The starting design is a 63-residue helical minibinder that lies against its target, an FCD domain-containing protein from Neiella, mainly along its own third helix.

Target sequence: MSYQQSERVSAYFVTLHERLLAFYRKVQHGDVDELLRNQTQGYIQAGLVLSVLDKDGARACMEKAHFEVFQQTIDERLEYKQYKLDLLNAIESGDEALLQQPAISRKYRVTQ

Starting binder: QLARALRFLKELFESVGSKNAEKVAPAAEEVLRELKESGDSSEETRRAIEQVEVAIEFMKNLN

Backbone model:
């Protein structure tokens, strides 16, 4: 393995991290940037095709950038979004059964 | 079978808008499941599975 190959691998991960940060910051601010999203997804797939990146590495990169932006894991943020949607739907429909799930409500009431 | 799955995944990858991701992800997961159940253990198939898995994961956190 040459120094040039090692430097190319390091540059890939630096750039991937920067693109994931930029993407997640756009998501955080509600800015739909489909070009950045597609570019970021394409960059990830290129890394997989070239074997610079594998599935575990991709997940780790996504979680690292995501946590830096949201202070949550990806699963935690998605669960919270679903909880908010369920609560909103229950309010709009008057469905008291959904409002009577205190374990779920207690899980997310304290956070954001 | 593999060629069909890879073509579907390339079209998925190229055609994803944020609105379409939610509609396409279940179909992609079904294709992924079929690939895993095919019994094909080739390196090419393993890499295709990996590419699909990562694409689906990234699409899930678009919003």
């Amino acid at each position: 393995m040459s120094y040039q190959q090692s430097e190319r691998v390091s540059a890939y991960f630096v750039t991937l991290h920067e693109r994931l940060l930029a993407f997640y910051r756009k998501v955080q601010h509600g800015d739909v940037d489909e070009l950045l999203r597609n570019q970021t997804q394409g960059y990830i797939q290129a890394g997989l095709v070239l074997s610079v990146l594998d599935k575990d590495g991709a997940r780790a990169c996504m979680e690292k950038a995501h946590f830096e932006v949201f202070q949550q894991t990806i699963d935690e943020r998605l669960e919270y979004k679903q909880y908010k949607l369920d609560l909103l739907n229950a309010i709009e429909s008057g469905d008291e059964a959904l409002l009577q799930q205190p374990a779920i409500s207690r899980k997310y009431r304290v956070t954001q | 079978q593999l060629a069909r799955a890879l073509r579907f995944l390339k079209e998925l990858f190229e055609s994803v808008g944020s609105k379409n991701a939610e509609k396409v992800a279940p179909a992609a997961e079904e294709v992924l499941r079929e690939l895993k159940e095919s019994g094909d253990s080739s390196e090419e198939t393993r890499r295709a599975i990996e590419q699909v898995e990562v694409a689906i994961e990234f699409m899930k956190n678009l919003n």

Binder F58 sits in a pocket formed by target F23, R37, T40, Q41, I44 and M62. One turn earlier, binder V54 rests on target L48, K55 and A58. Polar residues along helix 3 add hydrogen bonds and salt bridges, while helix 1 and the following loop meet the target around its R37, Q41 and Q45.

All structures and binding changes here are computed, not measured, and reflect how a predictive model rates each variant's interface. Each variant is built on and compared with the baseline, the best design so far.

## Variant 1: S18->R + R47->Q + F58->R

Binder S18, in the loop, hydrogen-bonds to target E34, binder R47 bonds to target S51, and binder F58 fills the pocket. In the prediction, these substitutions render the binder less sticky toward the target. No reliable pose emerges, though burying a charge in a largely nonpolar pocket is a plausible cost.

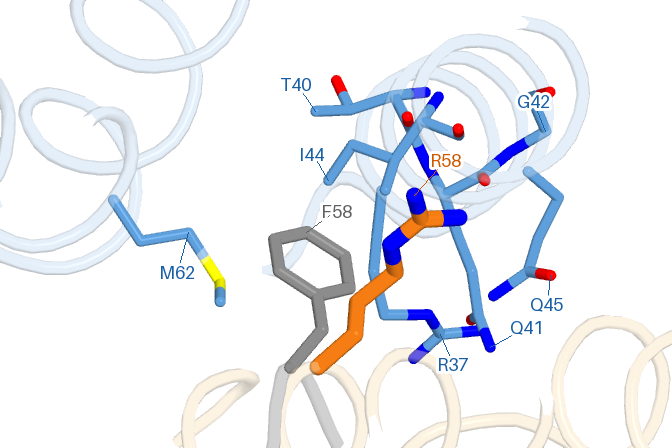
F58->R laid onto the earlier pose near target Q41, I44 and M62, with the old side chain gray, the new one orange and target residues blue. Throughout, dashed lines are the polar contacts of just the one model drawn; the text counts only contacts that most of the models share.

## Variant 2: E50->L + E53->A + N61->D

On helix 3, E50 hydrogen-bonds to the backbone of target K55, E53 pairs with that lysine's charge, and N61 bonds to target Y24 and R77. After the substitutions, the predicted affinity is lower. The binder's placement is uncertain, but removing both acidic partners of target K55 may contribute.

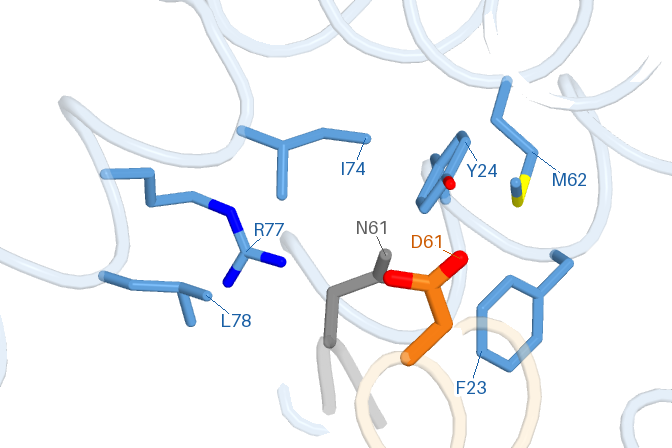
N61->D laid onto the earlier pose, beside target Y24, I74 and R77.

## Variant 3: V54->E + E57->T

Binder V54 touches target L48, K55 and A58, and binder E57 forms a salt bridge with target R59. The pair appears detrimental to modelled binding. The new contacts are unresolved; a carboxylate probably suits the valine's nonpolar seat poorly, and threonine cannot keep the salt bridge.

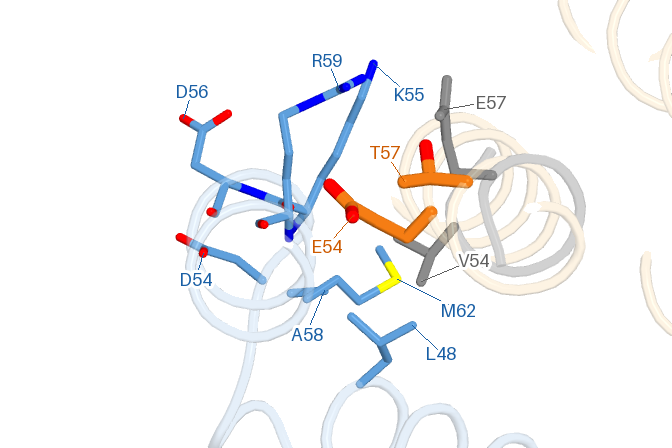
V54->E + E57->T laid onto the earlier pose, near target L48, K55, A58 and R59.

## Variant 4: R47->Y + F58->H + N63->M

Binder R47 bonds to target S51, binder F58 occupies the pocket, and the binder's last residue, N63, makes a backbone hydrogen bond with target K81. With these substitutions, the binder is predicted to bind less tightly. The model gives no dependable geometry, but the smaller, more polar histidine may fill the pocket poorly.

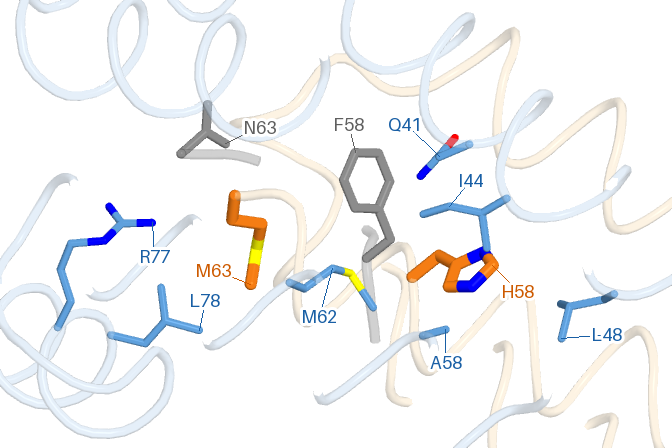
F58->H + N63->M with target Q41, I44, M62 and R77.

## Variant 5: M59->L + L62->Y

On helix 3, M59 has no consistent target partner, while L62 lies against target F23 and R37. Once the pair is introduced, the predicted interaction persists about unaltered, and the baseline stays. Position 62 may tolerate a ring, although the pose is too uncertain to show how.

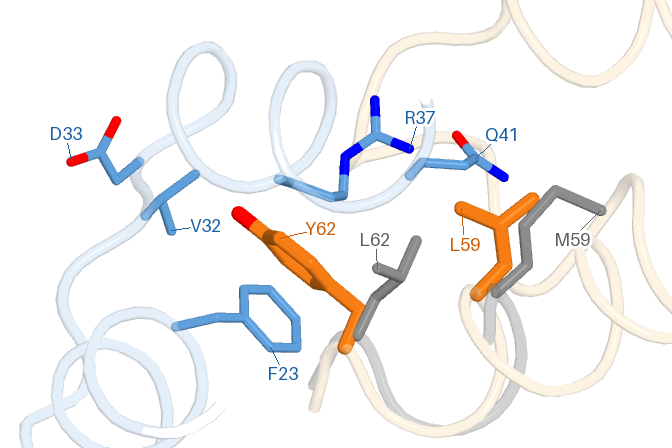
L62->Y + M59->L with target F23, V32 and R37.

## Variant 6: F13->I + Q51->L + V54->I

F13 on helix 1 leans on target Q41 and Q45. On helix 3, Q51 shares a backbone hydrogen bond with target Q45, and V54 sits by target L48. The substitutions make the modelled binder less sticky. With no trustworthy pose, the lost ring, lost amide and added bulk all remain possible causes.

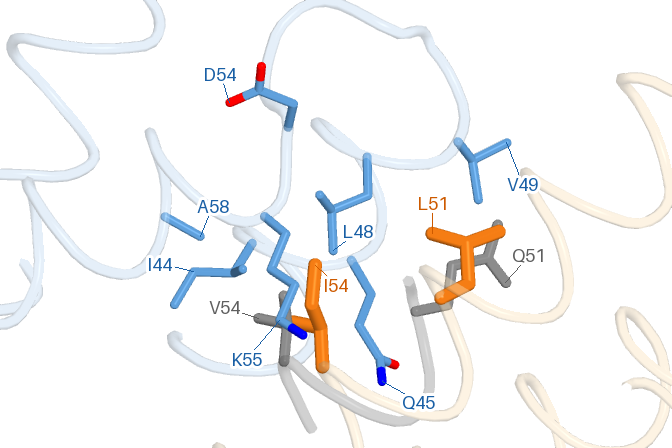
V54->I + Q51->L with target Q45, L48, V49 and K55.

## Variant 7: F13->T + S18->E + V54->Y

Binder F13 covers target Q41 and Q45, binder S18 bonds to target E34, and binder V54 nestles beside target A58. After these changes, the computed affinity is lower. The arrangement is unclear, but tyrosine may crowd the valine's site, and glutamate may repel target E34.

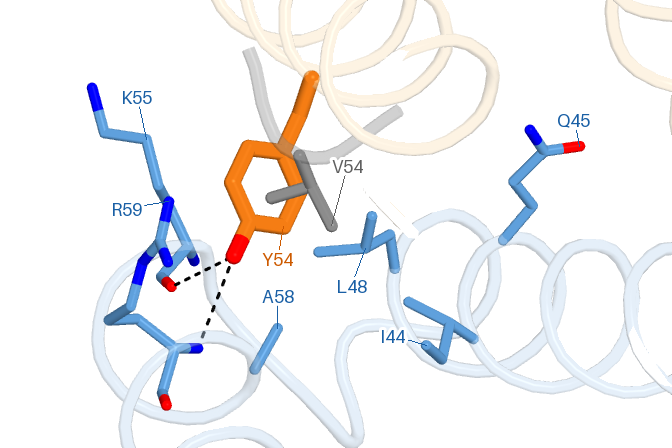
V54->Y among target L48, K55, A58 and R59.

## Variant 8: V54->I + F58->R

These binder positions form the nonpolar middle of the interface, touching target L48 and I44, respectively, among others. The combination is predicted to be detrimental to binding. No firm pose results. Both variants with arginine at 58 fare worse, as do both with isoleucine at 54, but neither substitution is tested alone.

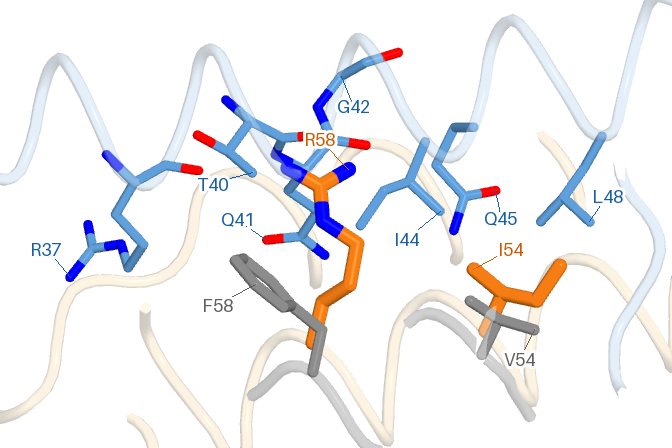
F58->R + V54->I laid onto the earlier pose, near target Q41, I44 and L48.

## Variant 9: R47->H + Q51->E

Early in helix 3, binder R47 and Q51 hydrogen-bond to target S51 and Q45, respectively. With this pair, the binder is expected to hold the target less tightly. Its contacts cannot be assigned, though histidine has less reach than arginine, and this patch may disfavor a more negative partner.

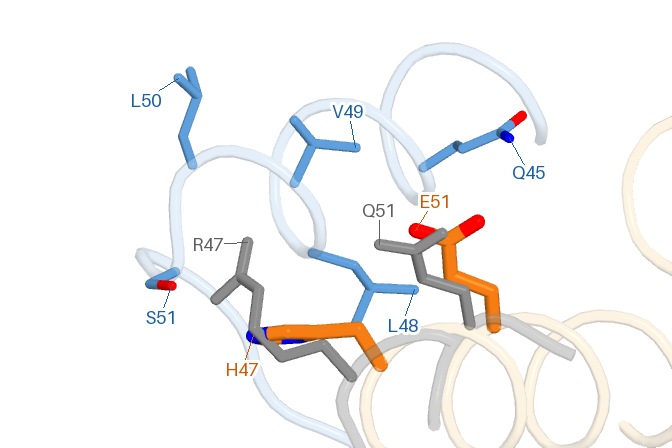
Q51->E + R47->H with target Q45, L48, V49 and S51.

## Variant 10: Q51->R + N61->S

Binder Q51 has its backbone bond with target Q45, while binder N61 contacts target Y24, I74 and R77. Once these substitutions are introduced, the predicted interaction strengthens greatly, and this variant becomes the baseline.

Binder R51 keeps the backbone bond, adds another hydrogen bond to target Q45 and lies across target L48 and V49. Binder S61 preserves the asparagine's contacts. The new contacts point toward arginine, whose long stem can cover nonpolar surface while its tip stays free for polar partners, but serine may also contribute.

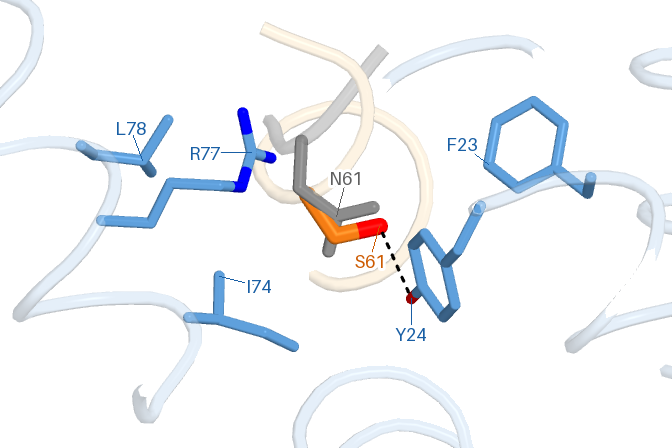
N61->S with target Y24, I74 and R77.

## Variant 11: S18->N + R47->Q + F58->L

In the new baseline, binder S18 grazes target V32, E34 and R37. Binder R47 bonds to target S51 and the backbone of target L48 and V49, and binder F58 holds the pocket. The substitutions leave the binder far less sticky in the prediction.

Binder Q47 has no lasting contact, N18 only skims the target, and L58 no longer reaches target R37 or T40. Shortening two anchoring side chains together probably explains the loss.

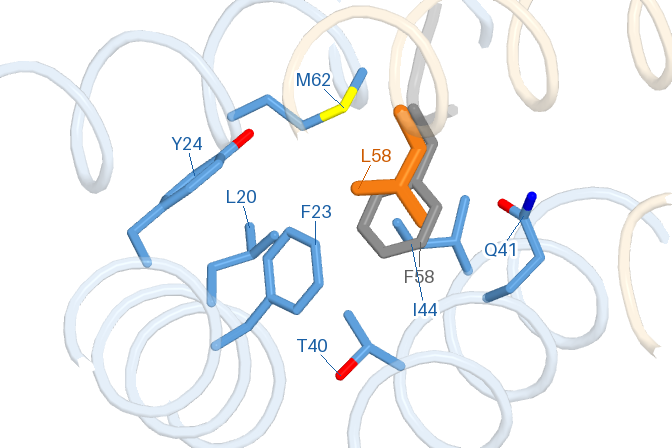
F58->L among target F23, Q41, I44 and M62.

## Variant 12: E14->G + F58->W + L62->F

E14 on helix 1 has no regular target contact, binder F58 is in the pocket, and binder L62 touches target F23 and R37. After the substitutions, the predicted affinity is higher, and all three carry forward.

Binder W58 retains the pocket contacts, reaches target L20 and Y24, and hydrogen-bonds to target Q41. Binder F62 keeps the leucine's partners, and G14 stays off the target. Tryptophan is the likeliest contributor, offering a larger ring system with its own hydrogen-bond donor, though it is not isolated here.

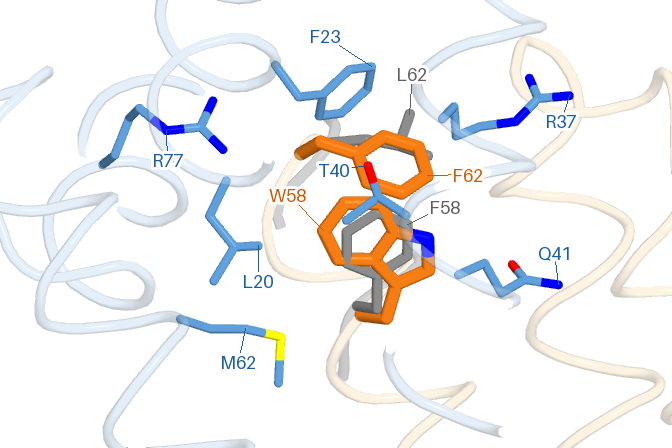
F58->W + L62->F with target L20, F23, R37 and Q41.

## Variant 13: G17->S + S18->N + A27->L

In the binder's loop, G17 brushes target R37, while S18 rests against that arginine and hydrogen-bonds to it. A27 on helix 2 is outside the interface. The set appears beneficial to computed binding and becomes the baseline.

Binder N18 keeps the bond and now rests on target V32. Binder F13 gains a backbone hydrogen bond with target Q41, although binder F62 leaves target F23. Binder S17 and L27 add no contacts. The loop may seat better, but N18 also occurs in variant 11, so it guarantees no gain.

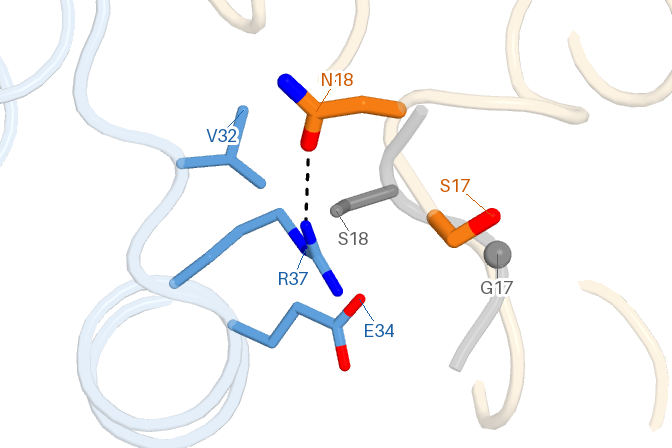
S18->N + G17->S with target V32, E34 and R37.

## Variant 14: K10->I + V16->A

K10 on helix 1 has no stable target partner, and loop residue V16 lightly touches target R37, N38 and Q41. With this pair, the modelled binder binds less tightly.

Binder I10 only grazes target Q41 and Q45, and binder A16 loses touch. Binder F13 gives up its hold on both glutamines, even as binder W58 and F62 regain target Y24 and F23. The valine may help position F13.

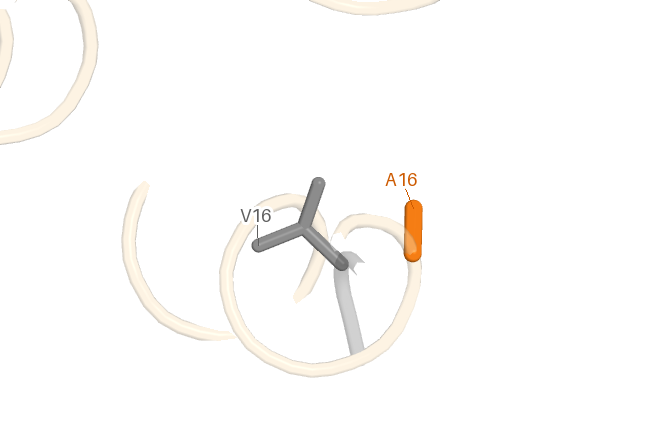
V16->A, with the old binder laid onto the new pose.

## Variant 15: L9->F + F62->I + N63->D

L9 on helix 1 skims target Q45, binder F62 lies on target R37, and binder N63 makes backbone hydrogen bonds with target R77 and K81. Once these substitutions are made, the predicted interaction weakens sharply.

Binder F9 finds no steady partner, D63 loses the bond to target R77, and binder R51 slips off target V49. Binder I62 adds target F23, evidently without compensating. Losses toward both ends of helix 3 may add up.

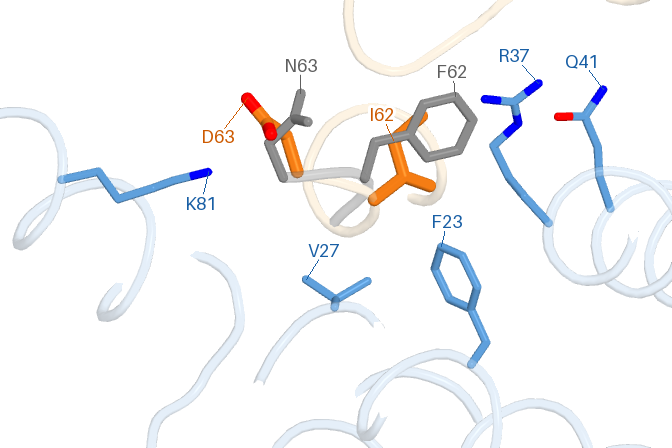
F62->I + N63->D with target F23, R37 and K81.

## Variant 16: S17->W + W58->Y + F62->D

Binder S17 and F62 both meet target R37, the serine only lightly, while binder W58 fills the pocket. These substitutions are predicted to render the binder much less sticky.

The pose shifts. Binder Y58 bonds to the backbone of target R37 but loses target L20 and the hydrogen bond to target Q41. Binder D62 forms a salt bridge with target R37, binder W17 has no lasting contact, and binder F13 and R51 each lose a hydrogen bond. The new polar contacts seemingly cannot repay a disturbed fit.

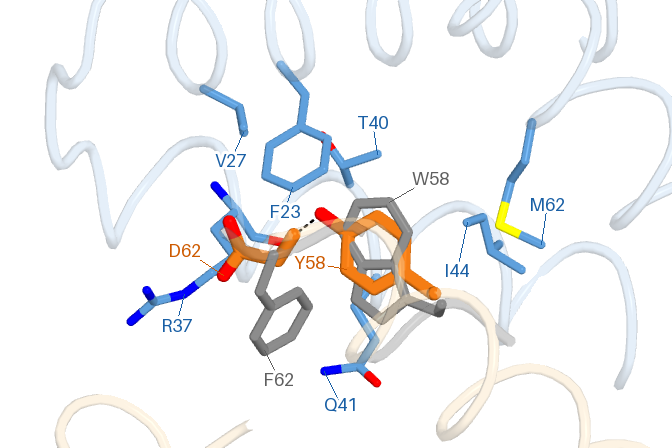
W58->Y + F62->D with target F23, R37, Q41 and I44.

## Variant 17: V16->A + E29->A

Binder V16 brushes target R37, N38 and Q41, while E29 on helix 2 has no consistent target contact. After this pair, the computed affinity is far lower.

Binder A16 grazes only target R37. Binder F13 loses its backbone bond with target Q41, and binder R51 leaves target V49. Both variants containing V16->A disturb F13, which suggests a supporting role for valine, though the contacts hardly explain so large a drop.

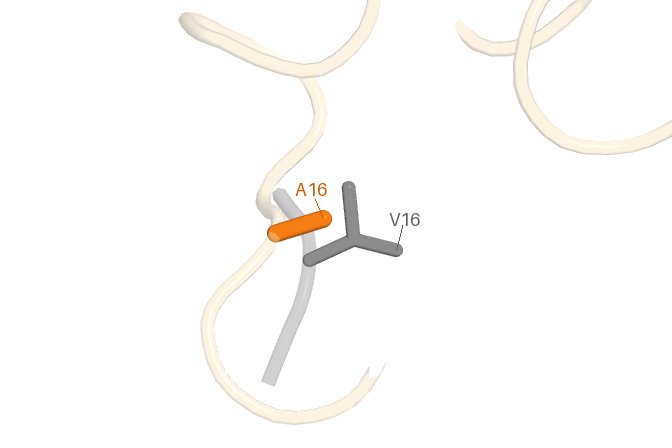
V16->A, shown with the old binder placed on the new pose.

## Variant 18: L2->T + E29->A

Neither L2 on helix 1 nor E29 on helix 2 regularly touches the target. The pair appears detrimental to predicted binding.

The new residues also stay off the target, yet binder F13 loses its bond with target Q41, and binder R51 loses target V49 and a bond to target Q45. An indirect effect on the binder's fold is plausible.

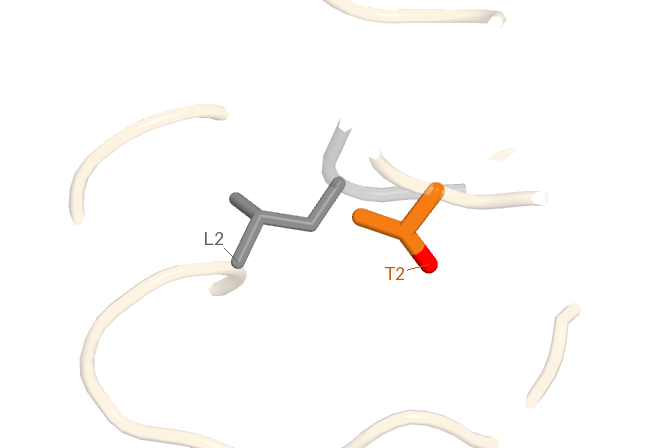
Close-up of L2->T on the binder.

## The best design and what the target favors

Variant 13 is the best overall, with a confidently modelled interface and far stronger predicted binding than the start. It carries E14->G + G17->S + S18->N + A27->L + Q51->R + F58->W + N61->S + L62->F.

Final binder: QLARALRFLKELFGSVSNKNAEKVAPLAEEVLRELKESGDSSEETRRAIERVEVAIEWMKSFN

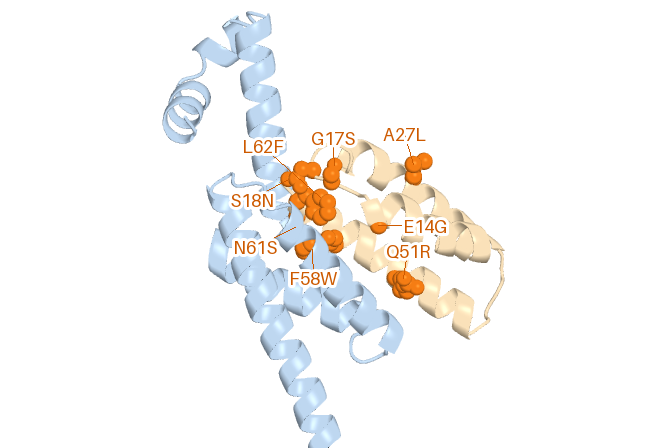
The final complex, with the target pale blue, the binder pale orange and side chains that differ from the start as orange spheres.

Because the substitutions come in groups, preferences at single positions are inferences. The predictions favor a binder whose third helix carries a large aromatic at 58, with tryptophan both filling the pocket and bonding to target Q41. They favor compact, nonpolar valine at 54 and long arginines at 47 and 51, facing the target stretch from Q45 to S51. Glutamates at binder 50 and 53 suit target K55, a small hydrogen-bonding residue at 61 suits target Y24, and a hydrophobic side chain at 62 covers target R37. Beside this helix, they favor binder F13 against target Q41 and Q45, with binder V16 in support and N18 reaching target V32 and R37.

The predictions argue against charged or smaller residues at binder 58, charge or extra bulk at 54, replacing the arginine at 47, and trimming the valine at 16. They also favor keeping binder L2 and E29, which may hold the interface in shape without touching the target.